# Reading the interface of a minibinder against HsaB

The target is HsaB, the reductase subunit of a flavin-dependent monooxygenase from Pseudomonadota. The site is mostly β-strand surface, bordered by loops and an acidic patch.

Target sequence: MHHDFDRQALKKAFGGFPSGVTVVTTCRGETPVGFTVSSFTSVSLTPPLLLFCIDKGSDNIDTYRDADHFAVNVLAHDHANLSNRFATDMENRFDGVDWEMSALGNPLISGAVSQFDCTTHDIVDAGDHLIIIGLVVALDSNDTTSLGYYRGRYLELNA

Starting minibinder, 92 residues: SRNWVSMNIPLVILEVIKKYIRRQFGKYNISKEYEKELIAEVEKEYDELKEKTKGFSKAEKHKKFRELKQKFFRIIDKIVEAAKKAQAAAKQ

All structures and effects on binding described here come from computation, and none has been measured.

In the starting complex, binder residues Trp4 to Met7 run along the target strand from Val137 to Asp140, with backbone hydrogen bonds between the chains. Binder helix 1 stretches from target Val137 toward Asp66 and Asp68, while helix 3 faces target His69 and the segment from Met101 to Gly105. Each round alters the template, meaning the best design so far.

## Along helices 1 and 3

Round 1 tries I9L and gives a predicted loss, so the starting design stays the template. Binder Ile9, in helix 1, rests against target Val137. Leucine touches Ala138 as well, and binder Arg66 picks up target Ala103. These added contacts do not explain the loss, though leucine's different branching may fit less comfortably.

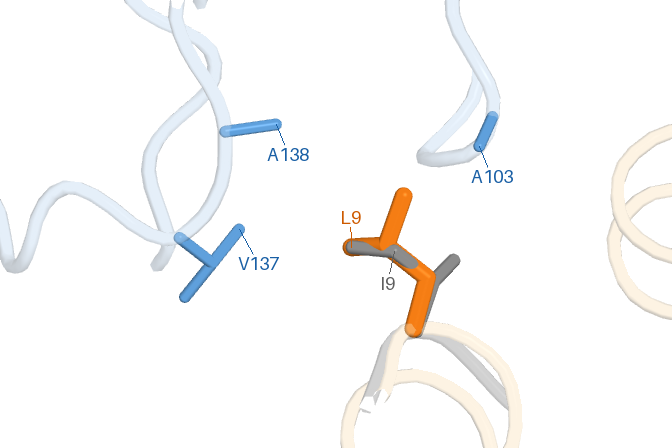
I9L near target Ala103, Val137 and Ala138, with the old side chain gray, the new one orange and target residues blue. The close-ups each come from a single predicted structure, whose polar contacts are dashed; the discussion ignores those that don't recur across predictions.

In round 2, Q24K is predicted to stabilize the complex. Binder Gln24, in helix 1, has no lasting partner, whereas lysine forms a salt bridge with target Asp66. Neighboring binder Arg23 now pairs with that aspartate too. Extra positive charge seems to suit this acidic patch, and Q24K enters the template.

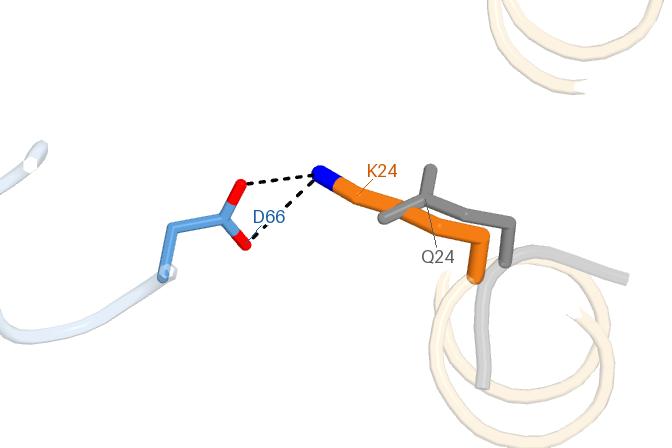
Q24K shown with target Asp66.

Round 3, R74D, leaves predicted binding about the same and is not adopted. The salt bridge from Arg74 in binder helix 3 to target Glu30 disappears, and binder Lys69 stops leaning on target His69. Meanwhile binder Ser1, Arg66 and Lys69 gain contacts with target Asp140, Ala103 and Leu104, respectively. Either these compensate or the bridge is worth little, as is common for exposed ion pairs.

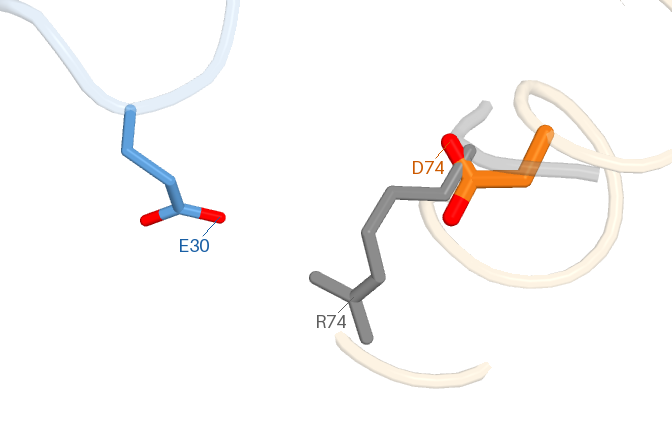
R74D shown with target Glu30.

L68F/A86R, in round 4, is also predicted to be roughly neutral. Both positions lie in binder helix 3, and neither engages the target consistently before or after, which probably explains why more bulk and a new charge are tolerated. The template is unchanged.

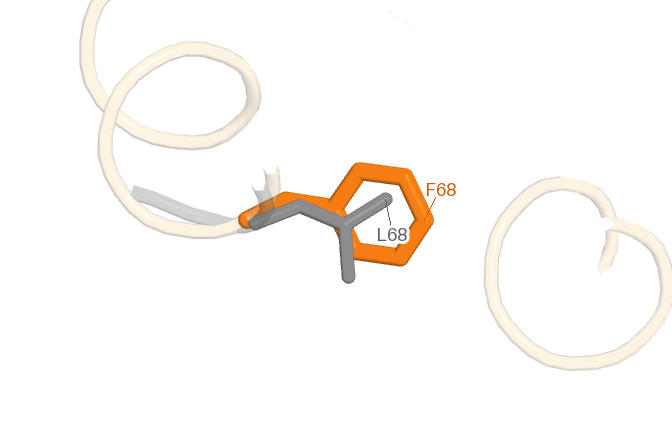
L68F, with no target residue near enough to draw.

Round 5 brings H62Y and a predicted loss. In binder helix 3, histidine and tyrosine both lie against target Ala103, which binder Arg66 also touches in the variant. The contacts offer no clear cause, although the larger ring may be awkward beside this loop. The binder keeps His62.

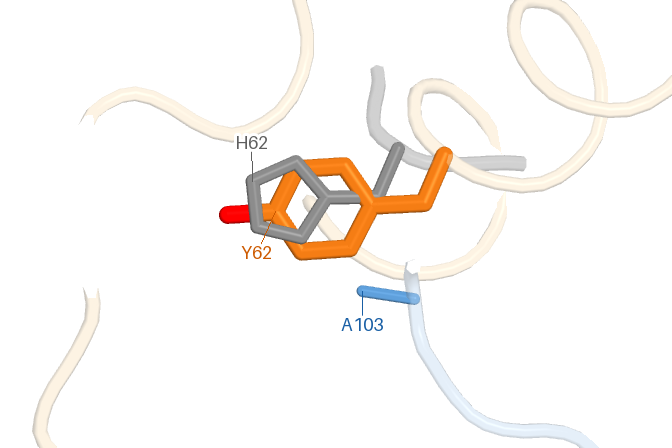
H62Y beside target Ala103.

K24Y, in round 6, is predicted to destabilize the complex. Tyrosine finds no steady partner, and the salt bridges from binder positions 23 and 24 to target Asp66 vanish. A new hydrogen bond from binder Lys69 to the backbone of target Leu104 apparently cannot make up for them. With glutamine and tyrosine both behind lysine, charge looks like the useful feature, and Lys24 stays.

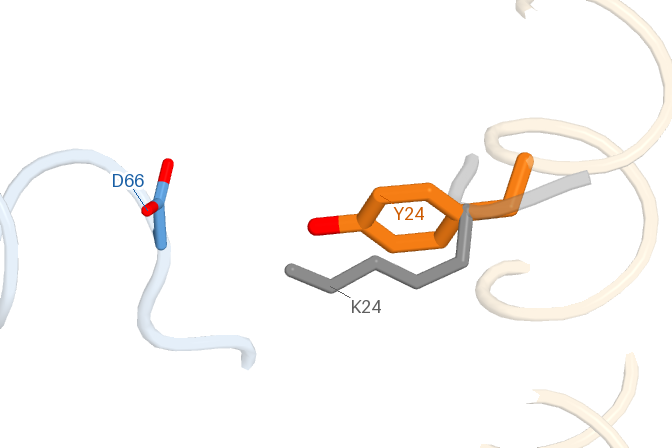
K24Y shown with target Asp66.

## The strand surface around target Val137

Round 7 tests V12F, with a large predicted loss. Val12, in binder helix 1, sits on target Val137, and phenylalanine extends to Thr119 and Leu135 as well. Touching more residues need not mean fitting better: a plausible reading is that the ring is too bulky to let the helix settle against the sheet.

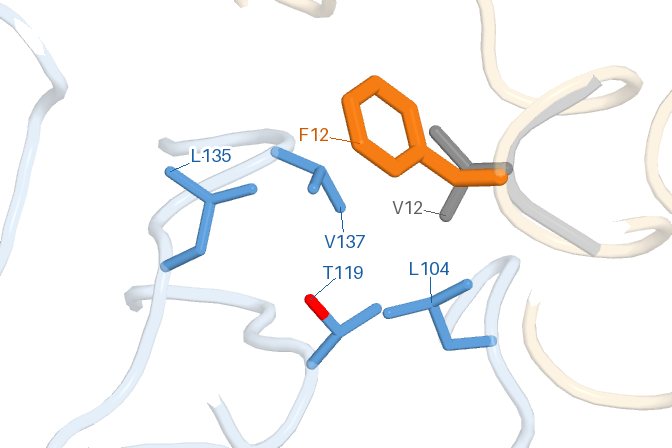
V12F among target Leu104, Thr119, Leu135 and Val137.

In round 8, R2Y/V12E is predicted to destabilize the complex severely. In the template, Arg2 of the binder's N-terminal loop forms salt bridges with target Glu100 and Asp140 and a hydrogen bond with Gln115, none of which tyrosine keeps. Binder Glu12 still meets target Val137, but sets a charge against a nonpolar side chain. Binder Lys69 also loses its packing with target His69. Either substitution could be responsible, and the template retains Arg2 and Val12.

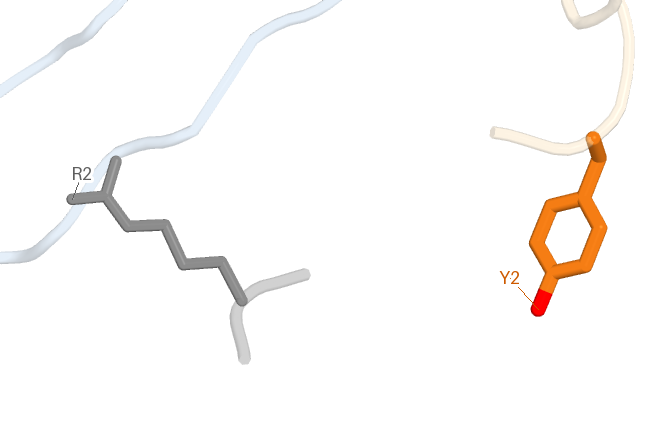
R2Y, with the old binder laid onto the new pose and no target residue near enough to draw.

## Around the target's Ala103–Leu104 loop

Round 9 combines R66E/R74G and produces a large predicted loss. In the template, binder Arg66 lies across target Met101, Leu104 and Gly105 and hydrogen-bonds to the backbone of Ser102, while binder Arg74 pairs with target Glu30. The variant cannot be placed reliably on the target, so its contacts are unknown. Since Arg74 was dispensable in round 3, suspicion falls on the charge reversal at binder position 66, but this pair does not isolate it. Neither is kept.

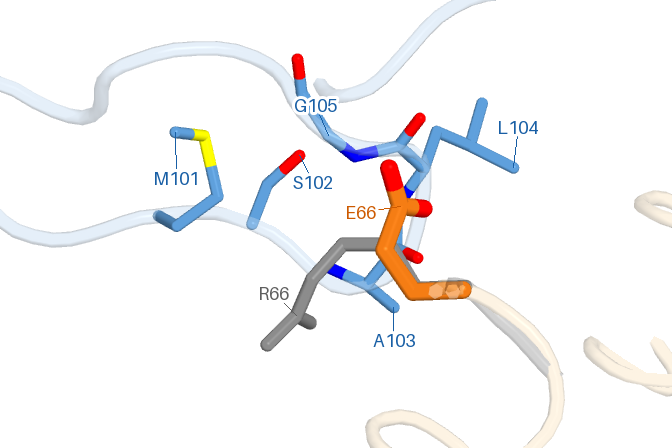
R66E, with the variant laid onto the earlier design's pose, beside target Met101, Ser102, Ala103, Leu104 and Gly105.

K69F, in round 10, brings a large predicted loss as well. Lys69, in binder helix 3, both hydrogen-bonds to target His69 and rests against it. A phenylalanine side chain cannot make that bond and needs more room. Those are only likely causes, because the variant's binding position is uncertain, and lysine stays.

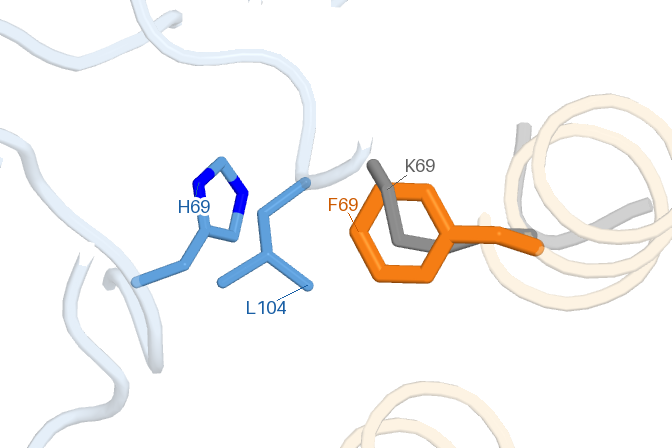
K69F with target His69 and Leu104.

Round 11 tries I9M and yields a predicted gain. In the current template, binder Ile9 only grazes target Ala103, Val137 and Ala138, whereas methionine settles against Leu104 and Val137. Its flexible, unbranched chain may span the gap between loop and strand in a way that neither isoleucine nor leucine can. The template now carries I9M/Q24K.

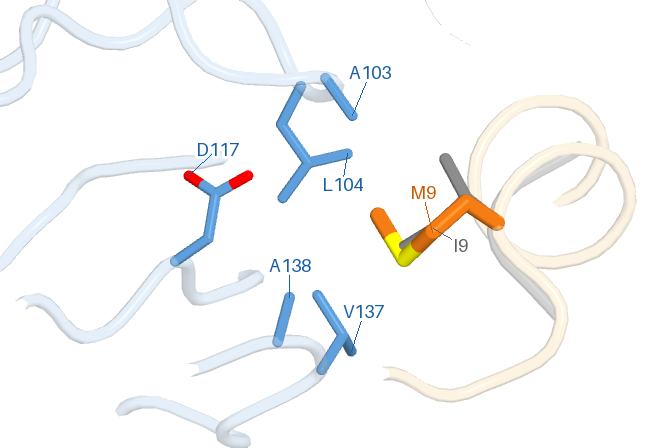
I9M among target Ala103, Leu104, Asp117, Val137 and Ala138.

## The polar stretch from target Asp66 to His69

In round 12, R23F is predicted to destabilize the complex greatly. Arg23, in binder helix 1, forms salt bridges with target Asp66 and Asp68 and hydrogen-bonds to the Asp66 backbone. Phenylalanine holds on to none of this, and binder Lys24 loses its own bridge to Asp66. The arginine, which stays, seems to support its neighbor's interaction too.

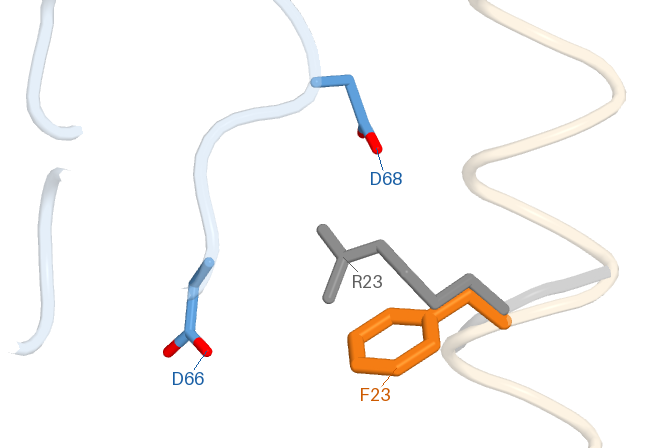
R23F with target Asp66 and Asp68.

Round 13, K69Q, gives a predicted loss and is set aside. Glutamine keeps the binder's hydrogen bond to target His69 and adds one to the Leu104 backbone, but lacks lysine's packing against the histidine. Hydrogen bonding alone therefore seems insufficient, and lysine's long aliphatic stem or its charge may supply the rest.

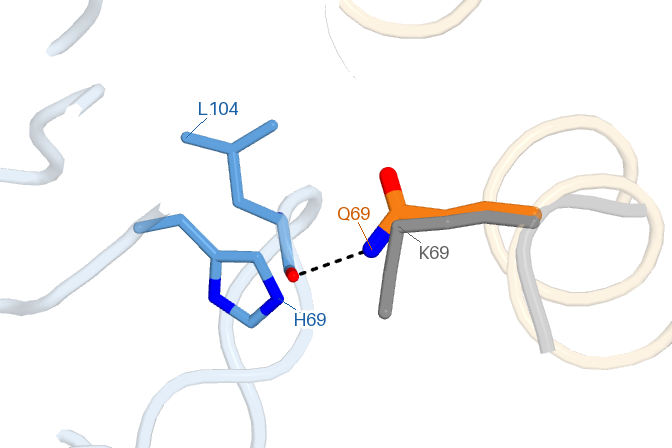
K69Q with target His69 and Leu104.

With K69Y in round 14, the predicted loss is large. Tyrosine also hydrogen-bonds to target His69 without lying against it. Elsewhere, binder Trp4 loses target Gln115 and binder Arg66 loses target Gly105, although binder Asn3 gains a backbone hydrogen bond to target Asp140. Both aromatics at binder position 69 fare worse than glutamine, suggesting that a ring disturbs how the binder sits. Lys69 remains.

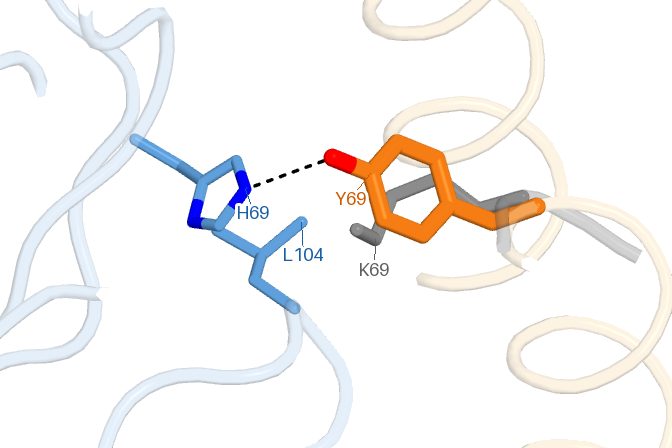
K69Y with target His69 and Leu104.

## Between target Met101 and the sheet

Round 15 makes the substitution R66K, which is predicted to destabilize the complex sharply. Lysine preserves the charge and still touches target Met101 and Ala103, but loses Gly105 and the hydrogen bond to the Ser102 backbone. This spot probably needs the reach and flat, donor-rich guanidinium group of arginine, so the two basic residues are not interchangeable here. The binder keeps Arg66.

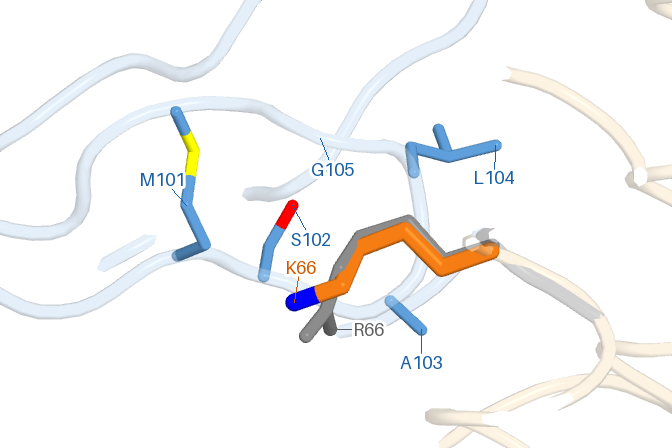
R66K beside target Met101, Ser102, Ala103, Leu104 and Gly105.

M9Y/V16I, in round 16, results in a large predicted loss and is not carried forward. Where binder Met9 meets target Leu104 and Val137, tyrosine contacts Ala103, Leu104 and Ala138 and hydrogen-bonds to Asp117. Further along helix 1, binder Ile16 presses on target His69 and Thr119, which valine only brushes. Binder Val12 and Ile13 gain target Leu104, but binder Trp4 and Met7 lose target Gln115 and Pro48, respectively. The added bulk may shift the helix at the expense of the N-terminal loop, though neither substitution can be blamed alone.

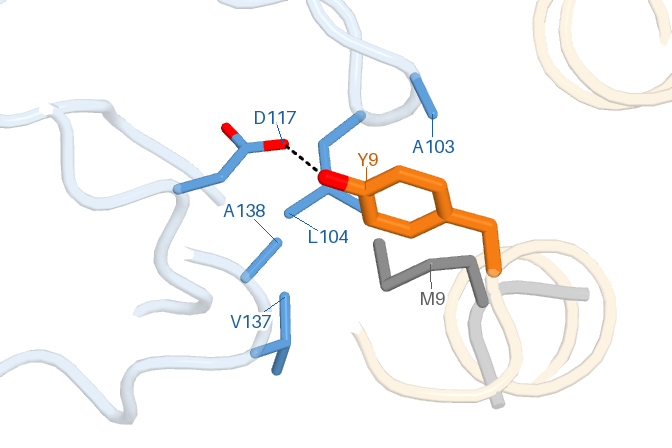
M9Y among target Ala103, Leu104, Asp117, Val137 and Ala138.

## Helix 1 at the acidic patch

Round 17 tests R23Q, and the result is a large predicted loss. Glutamine offers a hydrogen bond to target Asp68 in place of arginine's charged network with Asp66 and Asp68. Binder Lys24 again loses its salt bridge, and binder Lys69 its packing with target His69. Since a polar and an aromatic replacement both do badly, the charge and reach of Arg23 probably matter, and it stays.

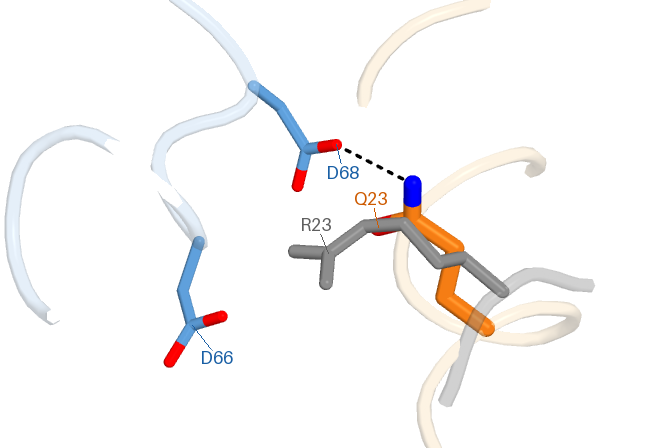
R23Q with target Asp66 and Asp68.

In round 18, Y20R/G26P is predicted to stabilize the complex. Binder Tyr20 hardly reaches target Asp68, while arginine lies against it, forms salt bridges with Asp66 and Asp68, and hydrogen-bonds to the Asp66 backbone. Binder position 26 has no regular target contact as glycine or proline. Binder Val16 now rests on target Thr119, and binder Phe73 on target Asp68 and His69, while binder Arg23 gives up packing with Asp66 but keeps its polar bonds. Arg20 is the more obvious explanation, but proline could alter the helix, and the two are not tested separately. Both enter the template.

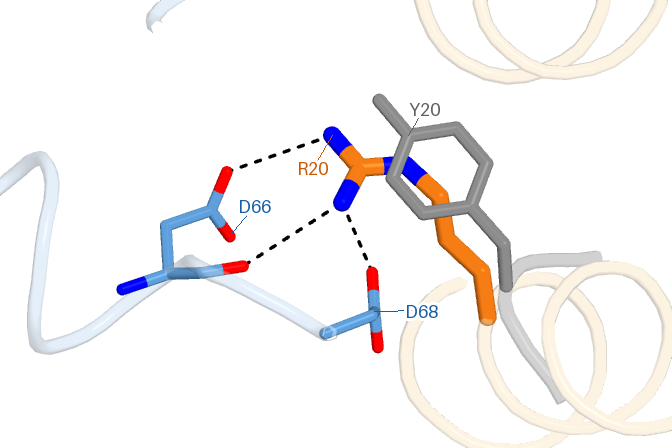
Y20R with target Asp66 and Asp68.

## What the HsaB surface asks of a binder

The best design overall carries I9M/Y20R/Q24K/G26P. It shows a large predicted gain over the start, and its interface is modelled with confidence.

Final sequence: SRNWVSMNMPLVILEVIKKRIRRKFPKYNISKEYEKELIAEVEKEYDELKEKTKGFSKAEKHKKFRELKQKFFRIIDKIVEAAKKAQAAAKQ

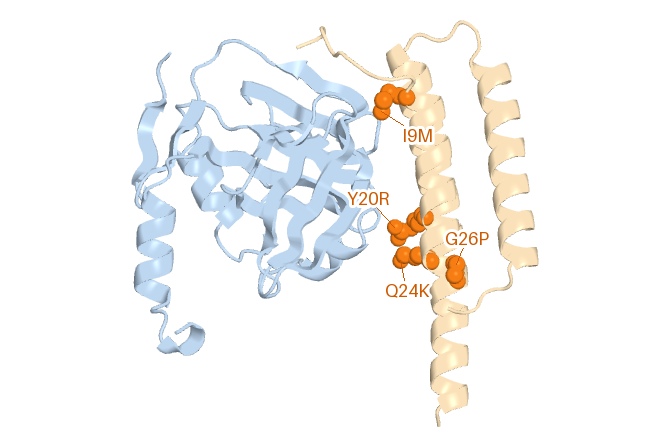
The whole final complex, with the target pale blue, the binder pale orange and the side chains of I9M/Y20R/Q24K/G26P as orange spheres.

The predictions favor long, positively charged side chains facing target Asp66 and Asp68, supplied here by binder Arg20, Arg23 and Lys24. On helix 3, they favor arginine at binder position 66, reaching the backbone of target Ser102, and lysine at binder position 69, both bonding to and resting on target His69. Over target Val137, they prefer moderate nonpolar side chains: flexible methionine at binder position 9 and compact valine at 12. Binder Trp4 to Met7 still line the target strand in the final design, although no substitution probes them.

The changes to avoid, by these predictions, are removing positive charge from binder positions 23 or 24, replacing Arg66 even with lysine, and putting large aromatic rings at 12, 62 or 69. Binder positions 68, 74 and 86 look more permissive. Across this site, side chains of suitable size and charge are favored over those that simply touch more of the target.